The target is a carbohydrate-binding domain-containing protein from Paenibacillaceae.

Target sequence: MSTLQEIGIYTCEYVNDAESAWQRIASADLVDVVTGDAVREETKVKACWDDRALYVRFECVDTYAITQFTNRKDPLWEQDVVEMFIDEEGDCKRYMELVVSPNVVLCDLMIDHQDDSNPLSFKTDKEWEVQGFEQTIETEGERRIYTFKIPFSNFAKAPEAGTEWRINFFRIDEEPDGTRHYQAWSPTGAVNYHIADRFGRLAFRKA

Starting nanobody, numbered sequentially along the chain: DVQLVESGGGLVQPGGSLRLSCAASESTDFVDYMAWYRQGPGEQRELVAVILYDGMIEYADSVKGRFTISRDNAKNMVYLLMSNLRPEDTAVYYCNRGYDTPWGQGTQVTVSS

Predicted complex (target, then binder):
Amino acid sequence: MSTLQEIGIYTCEYVNDAESAWQRIASADLVDVVTGDAVREETKVKACWDDRALYVRFECVDTYAITQFTNRKDPLWEQDVVEMFIDEEGDCKRYMELVVSPNVVLCDLMIDHQDDSNPLSFKTDKEWEVQGFEQTIETEGERRIYTFKIPFSNFAKAPEAGTEWRINFFRIDEEPDGTRHYQAWSPTGAVNYHIADRFGRLAFRKA
Amino acid sequence: DVQLVESGGGLVQPGGSLRLSCAASESTDFVDYMAWYRQGPGEQRELVAVILYDGMIEYADSVKGRFTISRDNAKNMVYLLMSNLRPEDTAVYYCNRGYDTPWGQGTQVTVSS
Repeated sequence: MSTLQEIGIYTCEYVNDAESAWQRIASADLVDVVTGDAVREETKVKACWDDRALYVRFECVDTYAITQFTNRKDPLWEQDVVEMFIDEEGDCKRYMELVVSPNVVLCDLMIDHQDDSNPLSFKTDKEWEVQGFEQTIETEGERRIYTFKIPFSNFAKAPEAGTEWRINFFRIDEEPDGTRHYQAWSPTGAVNYHIADRFGRLAFRKA
Repeated sequence: DVQLVESGGGLVQPGGSLRLSCAASESTDFVDYMAWYRQGPGEQRELVAVILYDGMIEYADSVKGRFTISRDNAKNMVYLLMSNLRPEDTAVYYCNRGYDTPWGQGTQVTVSS
């Protein structure tokens, strides 16, 4: 785990079959988005890839989850979610946002933040839709396990070994009393997931 | 066109509190952001606080810990709760959402003993 001052790197291993590979894939912890401290309900994230897609798994300790949203593009961040922000170019300006609720609802957006030092340049594209996205959610005891497939056809170019993207993984964990906990793989220093120069590095590796 | 009307300003002593309101003529549920700005005498308008579409918030360093932005989508309202006010917070305060939204008249906040 990197320090709050340094951007971490996750080595994304090439696999022949993601489902058989998960047990050996290295995990990364999510931490408090502001402080980088350990969180109350642990979240681990894993990623791997093949020629067609990026695969991501969140393994969440989740003793309580409520969501009332049922439609694509609903404002899922108002309740329990996991999220992926993916900046293919690494430019801190344009990135996809994929938000998934425990009841398998997706909110997909493209974010365009032309000048991240100027909040007036912030724009969302709610008409953009991720294609071929697959999601499954399983429960094992007190754990909720999200597994995602994100086809490379959604990006300008499929990655090769040595390609590096900027990415972050987030979770919003809500208690029964409404208290909200904001987790990130790469803490941003504020309750704000859109600090793109804090995104971590996703390094594609093949054998 | 969305029209934004600011209210809630006034004269307050240092250390006091005020709650500003921004009423929008149309829904703001899916705007990219709503923001508060202020302009002191002889100064340029400066950003004070931003609330994004997903409820994420940024504050100017000078107001962190003293000001709170919030919104009520059902009422098309955005608020700025100002606490522990200082003379340097004296300004006309404006809300805006960018794009072609015209500036309103603002609301005057004066912090003076």

All structures and outcomes here are computed predictions, with no binding measurements behind them.

The first variant applies Y33Q, Y53D and I57T to the starting nanobody, our baseline, and scores far below it. In the baseline, Y53 of CDR2 lies against target W77, L109, I111, F122, T124 and H194, and hydrogen-bonds to E97 and H194. Binder Y33, in CDR1, rests on target L120, while binder I57 only grazes the surface. The variant has no reliable pose. Losing the well-embedded Y53 is a likely cause, but the three edits cannot be separated.

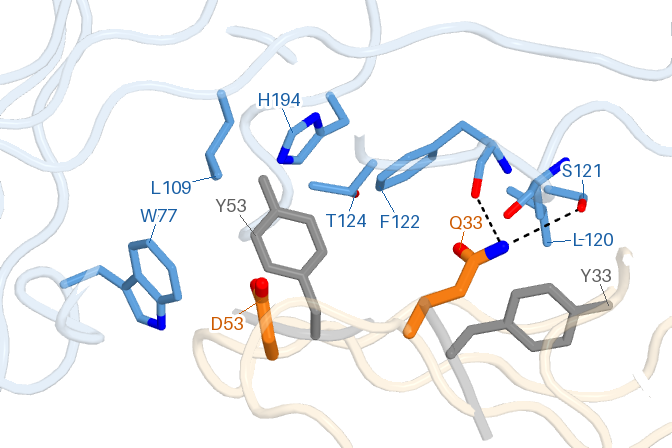
Y53D and Y33Q near target W77, L120 and F122, with old side chains gray, new ones orange and target residues blue. Dashes in these pictures mark polar contacts in a single prediction; the text follows the consensus of the predictions, so the two can differ.

Y53E with I57L also scores far below the baseline, and again the binder cannot be placed with confidence. Leucine is a mild change at a CDR2 position that just brushes target V191 and N192. Glutamate is the stronger suspect, since it would bring a negative charge among hydrophobic side chains and close to target E97.

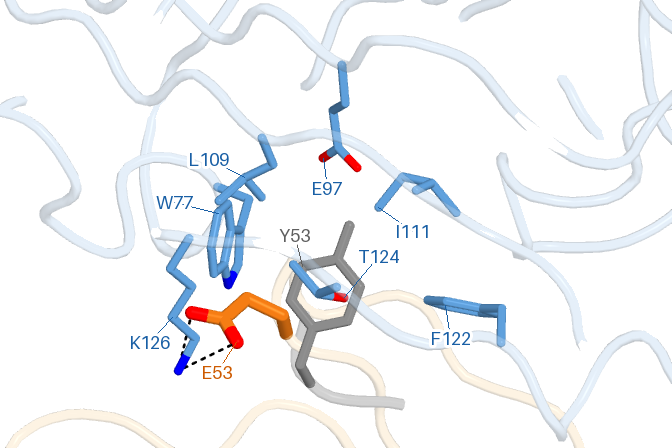
Y53E among target W77, E97, L109 and I111.

Pairing Y53K with D54E gives a variant that scores below the baseline. K53 forms a salt bridge with target E97 and still contacts W77 and H194, but gives up the ring's packing against L109, I111, F122 and T124. Binder E54 keeps a hydrogen bond to target H194 and now lies near acidic E83 as well as E97. The salt bridge apparently cannot offset these costs.

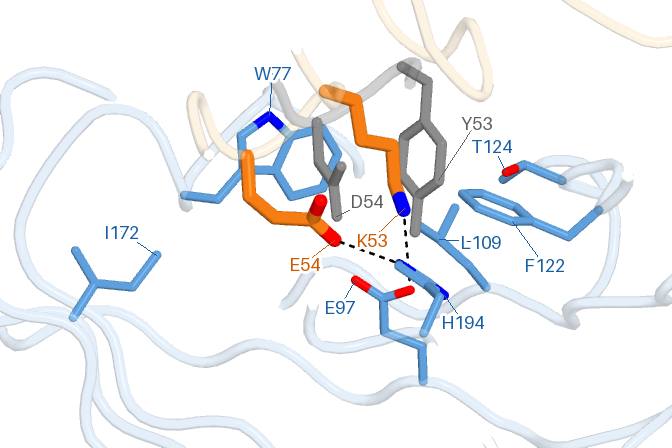
Y53K and D54E beside target W77, E97 and H194.

In CDR1, F30Y and D32G together score far below the baseline. Binder F30 originally leans on target K126 and hydrogen-bonds to it through the backbone, while binder D32 touches target K123 and hydrogen-bonds to T124. No dependable pose remains. Glycine removes a hydrogen-bonding side chain and may loosen the loop, though the added hydroxyl at 30 could also contribute.

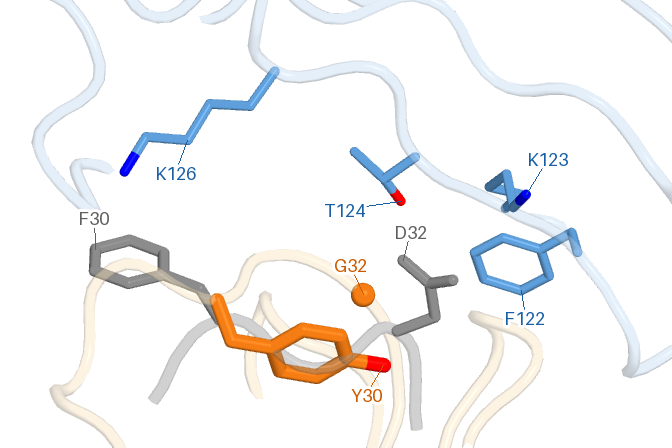
D32G and F30Y with target K123, T124 and K126.

The single CDR2 edit L52I scores below the baseline. Both isomers touch target F122 and H194, and the variant even adds a hydrogen bond from binder Y33 to the backbone of target L120. The contacts do not explain the drop, although branching nearer the backbone may fit this site poorly.

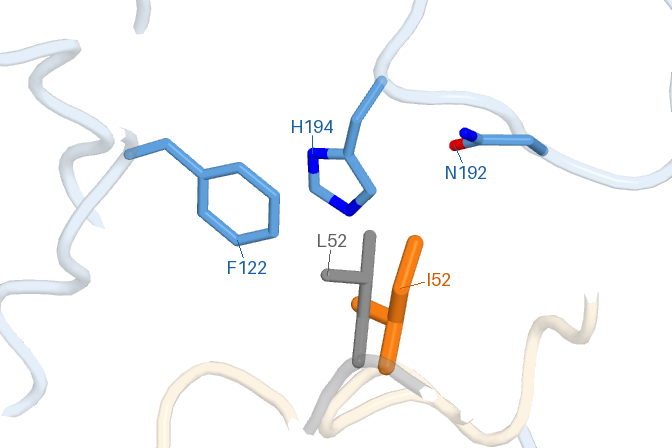
L52I next to target F122, N192 and H194.

With Y99N in CDR3, the design scores about level with the baseline, and the edit is not kept. The tyrosine only skims target K123 and the asparagine makes no lasting contact, so little seems to be at stake.

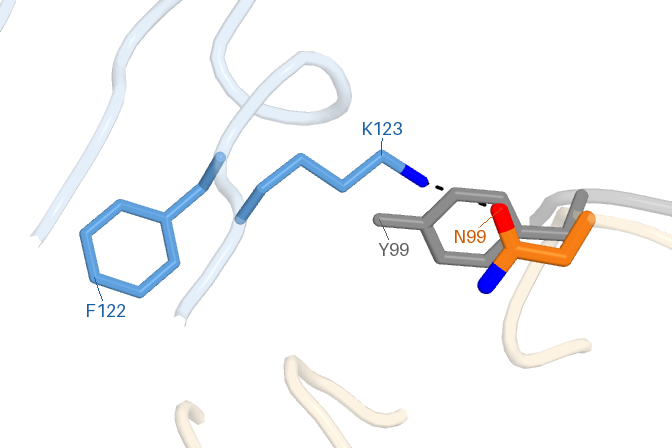
Y99N near target F122 and K123.

Y53E on its own scores far below the baseline. The tyrosine's packing and hydrogen bonds give way to a complex with no trustworthy pose. This isolates what the earlier pairing with I57L only suggests: glutamate at 53 is enough to disrupt the predicted interface.

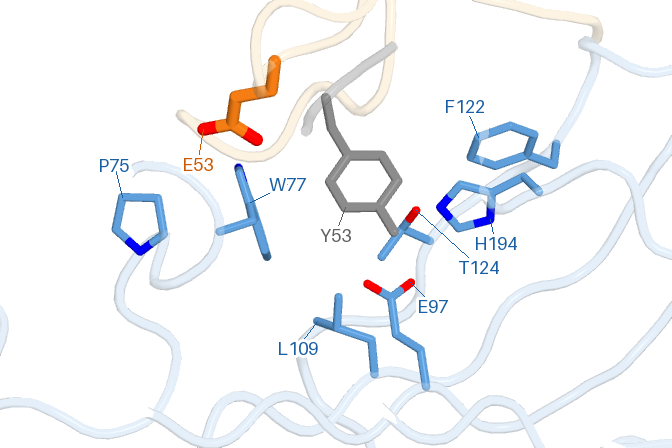
Y53E with target W77, E97, F122 and H194.

Next comes Y33L, which scores above the baseline. Where the tyrosine meets only target L120, leucine reaches both L120 and F122. Elsewhere, binder D32 gains a salt bridge to target K126, and binder N96 and W103 settle against target L120. A smaller nonpolar side chain probably lets this hydrophobic patch nestle closer. The baseline now carries L33.

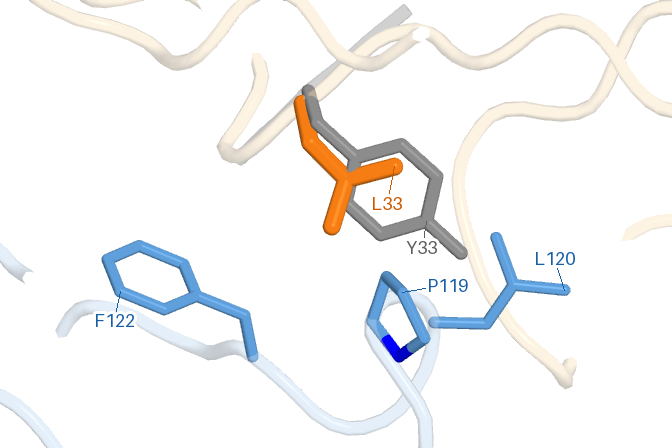
Y33L against target P119, L120 and F122.

L33F combined with D54E scores far below the new baseline. Binder L33 contacts target L120 and F122, and binder D54 contacts target W77 and H194, but their replacements yield no convincing pose. A rigid ring may crowd position 33, or the longer acid may sit badly near target E97; the pair leaves this open.

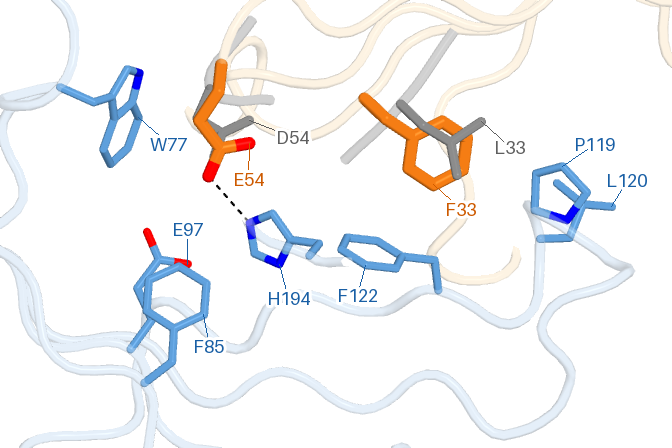
D54E and L33F near target W77, E97, L120 and F122.

A variant carrying L33M, D54E and I57F scores roughly even with the baseline and is set aside. Methionine covers target P119, L120 and F122, while binder F57 hardly reaches the target. E54 stays against target W77, loses the hydrogen bond to H194 and approaches E83. Binder F30 and D32 each lose a hydrogen bond, and Y99 gains one. Gains and losses may cancel, and D54E is evidently tolerable in some combinations.

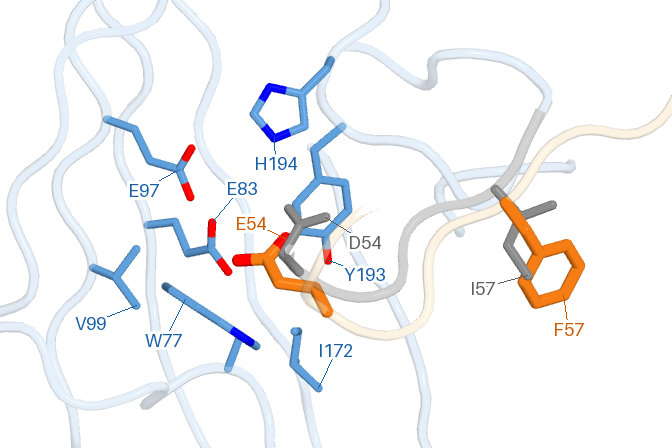
D54E and I57F with target W77, E83, E97 and H194.

Y53I scores far below the baseline. Isoleucine makes only glancing contact with target W77, T124 and K126, replacing broad packing and the hydrogen bonds to E97 and H194. Hydrophobicity alone thus seems insufficient here, without the reach of the ring and its polar tip.

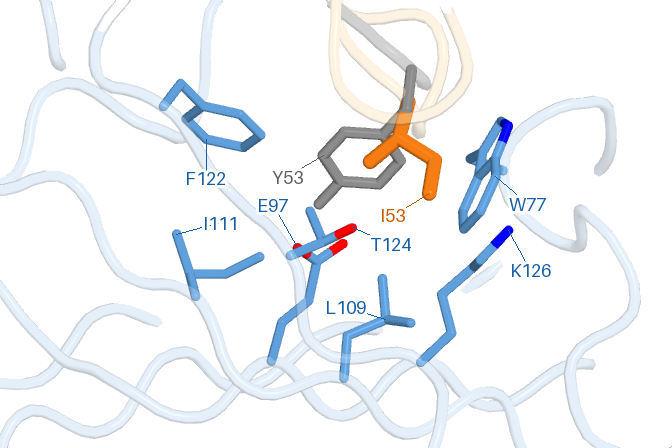
Y53I among target W77, E97, T124 and K126.

Together, L52Y, I57M and G98P score above the baseline, and all three are carried forward. Y52 keeps the leucine's partners, target F122 and H194, and binder M57 remains peripheral. In CDR3, P98 presses against target L120 and F122, where glycine scarcely reached L120. Binder L33 shifts from target L120 to P119, and the hydrogen bond and salt bridge to target K126 disappear. Proline may add nonpolar surface and stiffen the loop, but no single edit can take the credit.

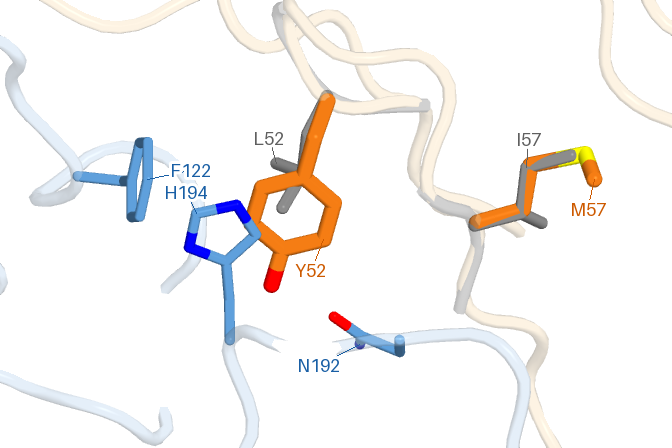
L52Y and I57M beside target F122, N192 and H194.

The pair L33I and Y99H scores below this baseline. Binder position 33 still touches target P119 and F122, and binder position 99 still touches target K123. Binder D32 even regains its salt bridge, and Y53 a hydrogen bond to target H194, so the contacts leave the decline unexplained.

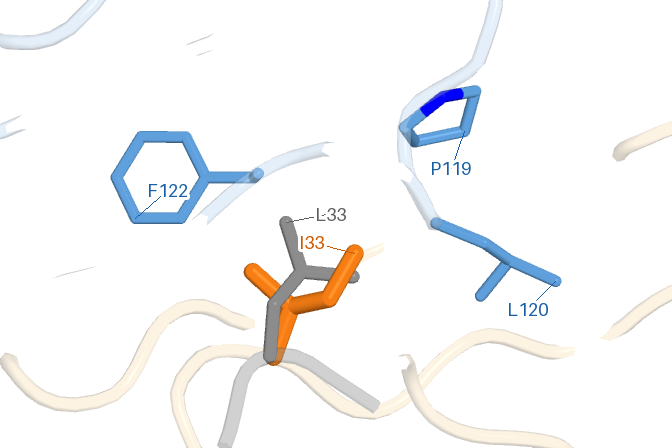
L33I against target P119, L120 and F122.

With Y53W and Y99F, the variant scores far below the baseline. Tryptophan retains most of the tyrosine's packing but loses the hydrogen bond to target E97 and the contact with H194, and binder F30 leaves target K126. Binder F99 still rests on target K123. That points to position 53, where a larger ring probably cannot replace a well-placed hydroxyl, though the edit is not tested alone.

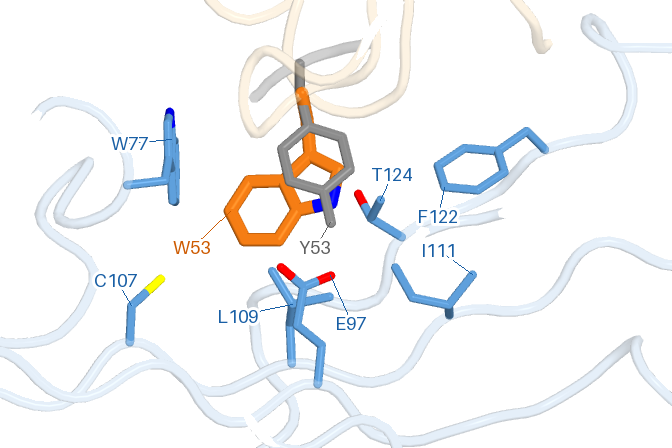
Y53W among target W77, E97, L109 and F122.

Y52I plus P98D scores below the baseline. I52 keeps contact with target F122 and H194, while binder D98 trades the proline's packing on target L120 and F122 for a salt bridge to K123. Binder Y99 moves from target K123 to N118 and S121. Lost hydrophobic cover may matter, but so may isoleucine at 52, which already scores below leucine.

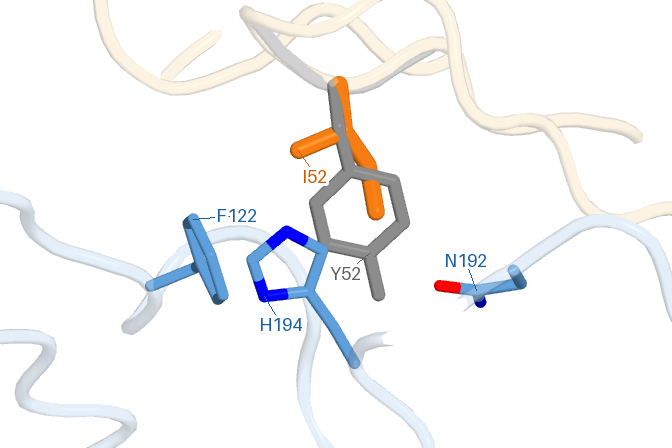
Y52I next to target F122, N192 and H194.

F30W and M34E, both in CDR1, score above the baseline and are kept. In the baseline, F30 touches target W77, L109 and K126. Tryptophan holds these and adds both packing and a hydrogen bond at T124, while binder Y53 recovers its hydrogen bond to target H194. Neither residue at binder position 34 makes a lasting target contact. The larger ring, with its hydrogen-bond donor, is the likelier contributor, but an indirect effect of E34 cannot be excluded.

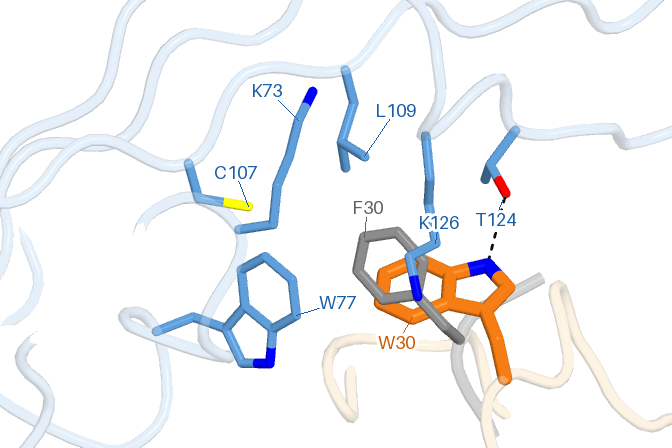
F30W with target W77, L109, T124 and K126.

This variant is the best overall and scores far above the start, with a confidently predicted interface. It carries F30W, Y33L, M34E, L52Y, I57M and G98P.

Final sequence: DVQLVESGGGLVQPGGSLRLSCAASESTDWVDLEAWYRQGPGEQRELVAVIYYDGMMEYADSVKGRFTISRDNAKNMVYLLMSNLRPEDTAVYYCNRPYDTPWGQGTQVTVSS

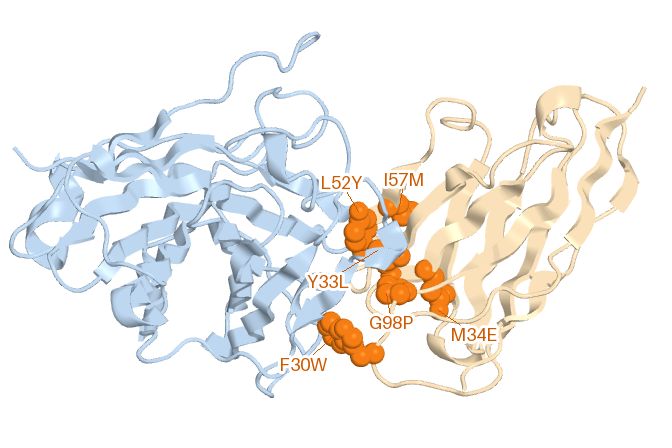
The final complex, with the target pale blue, the binder pale orange and side chains that differ from the start as orange spheres.

Against this target, the predictions favor tyrosine at binder position 53 above all, with its ring among target W77, L109, I111 and F122 and its hydrogen bonds to E97 and H194. Nearby, the best design has binder Y52 on target F122 and H194, binder D54 hydrogen-bonded to target H194, and the never-edited M56 across target Y182 and V191 to H194. In CDR1, the favored arrangement is a large aromatic at 30 and a hydrogen-bonding aspartate at 32, both engaging target T124. The target patch of P119, L120 and F122 appears to suit compact nonpolar side chains: leucine at binder 33, the only improvement shown by a single edit, and probably proline at 98, supported by framework Y37, L47 and W103.

The predictions disfavor every replacement tried at binder 53, whether charged, aliphatic or a larger aromatic, as well as isoleucine at 52. Evidence from combined edits also cautions against glycine at 32, phenylalanine or isoleucine at 33, and giving up hydrophobic packing to gain a salt bridge.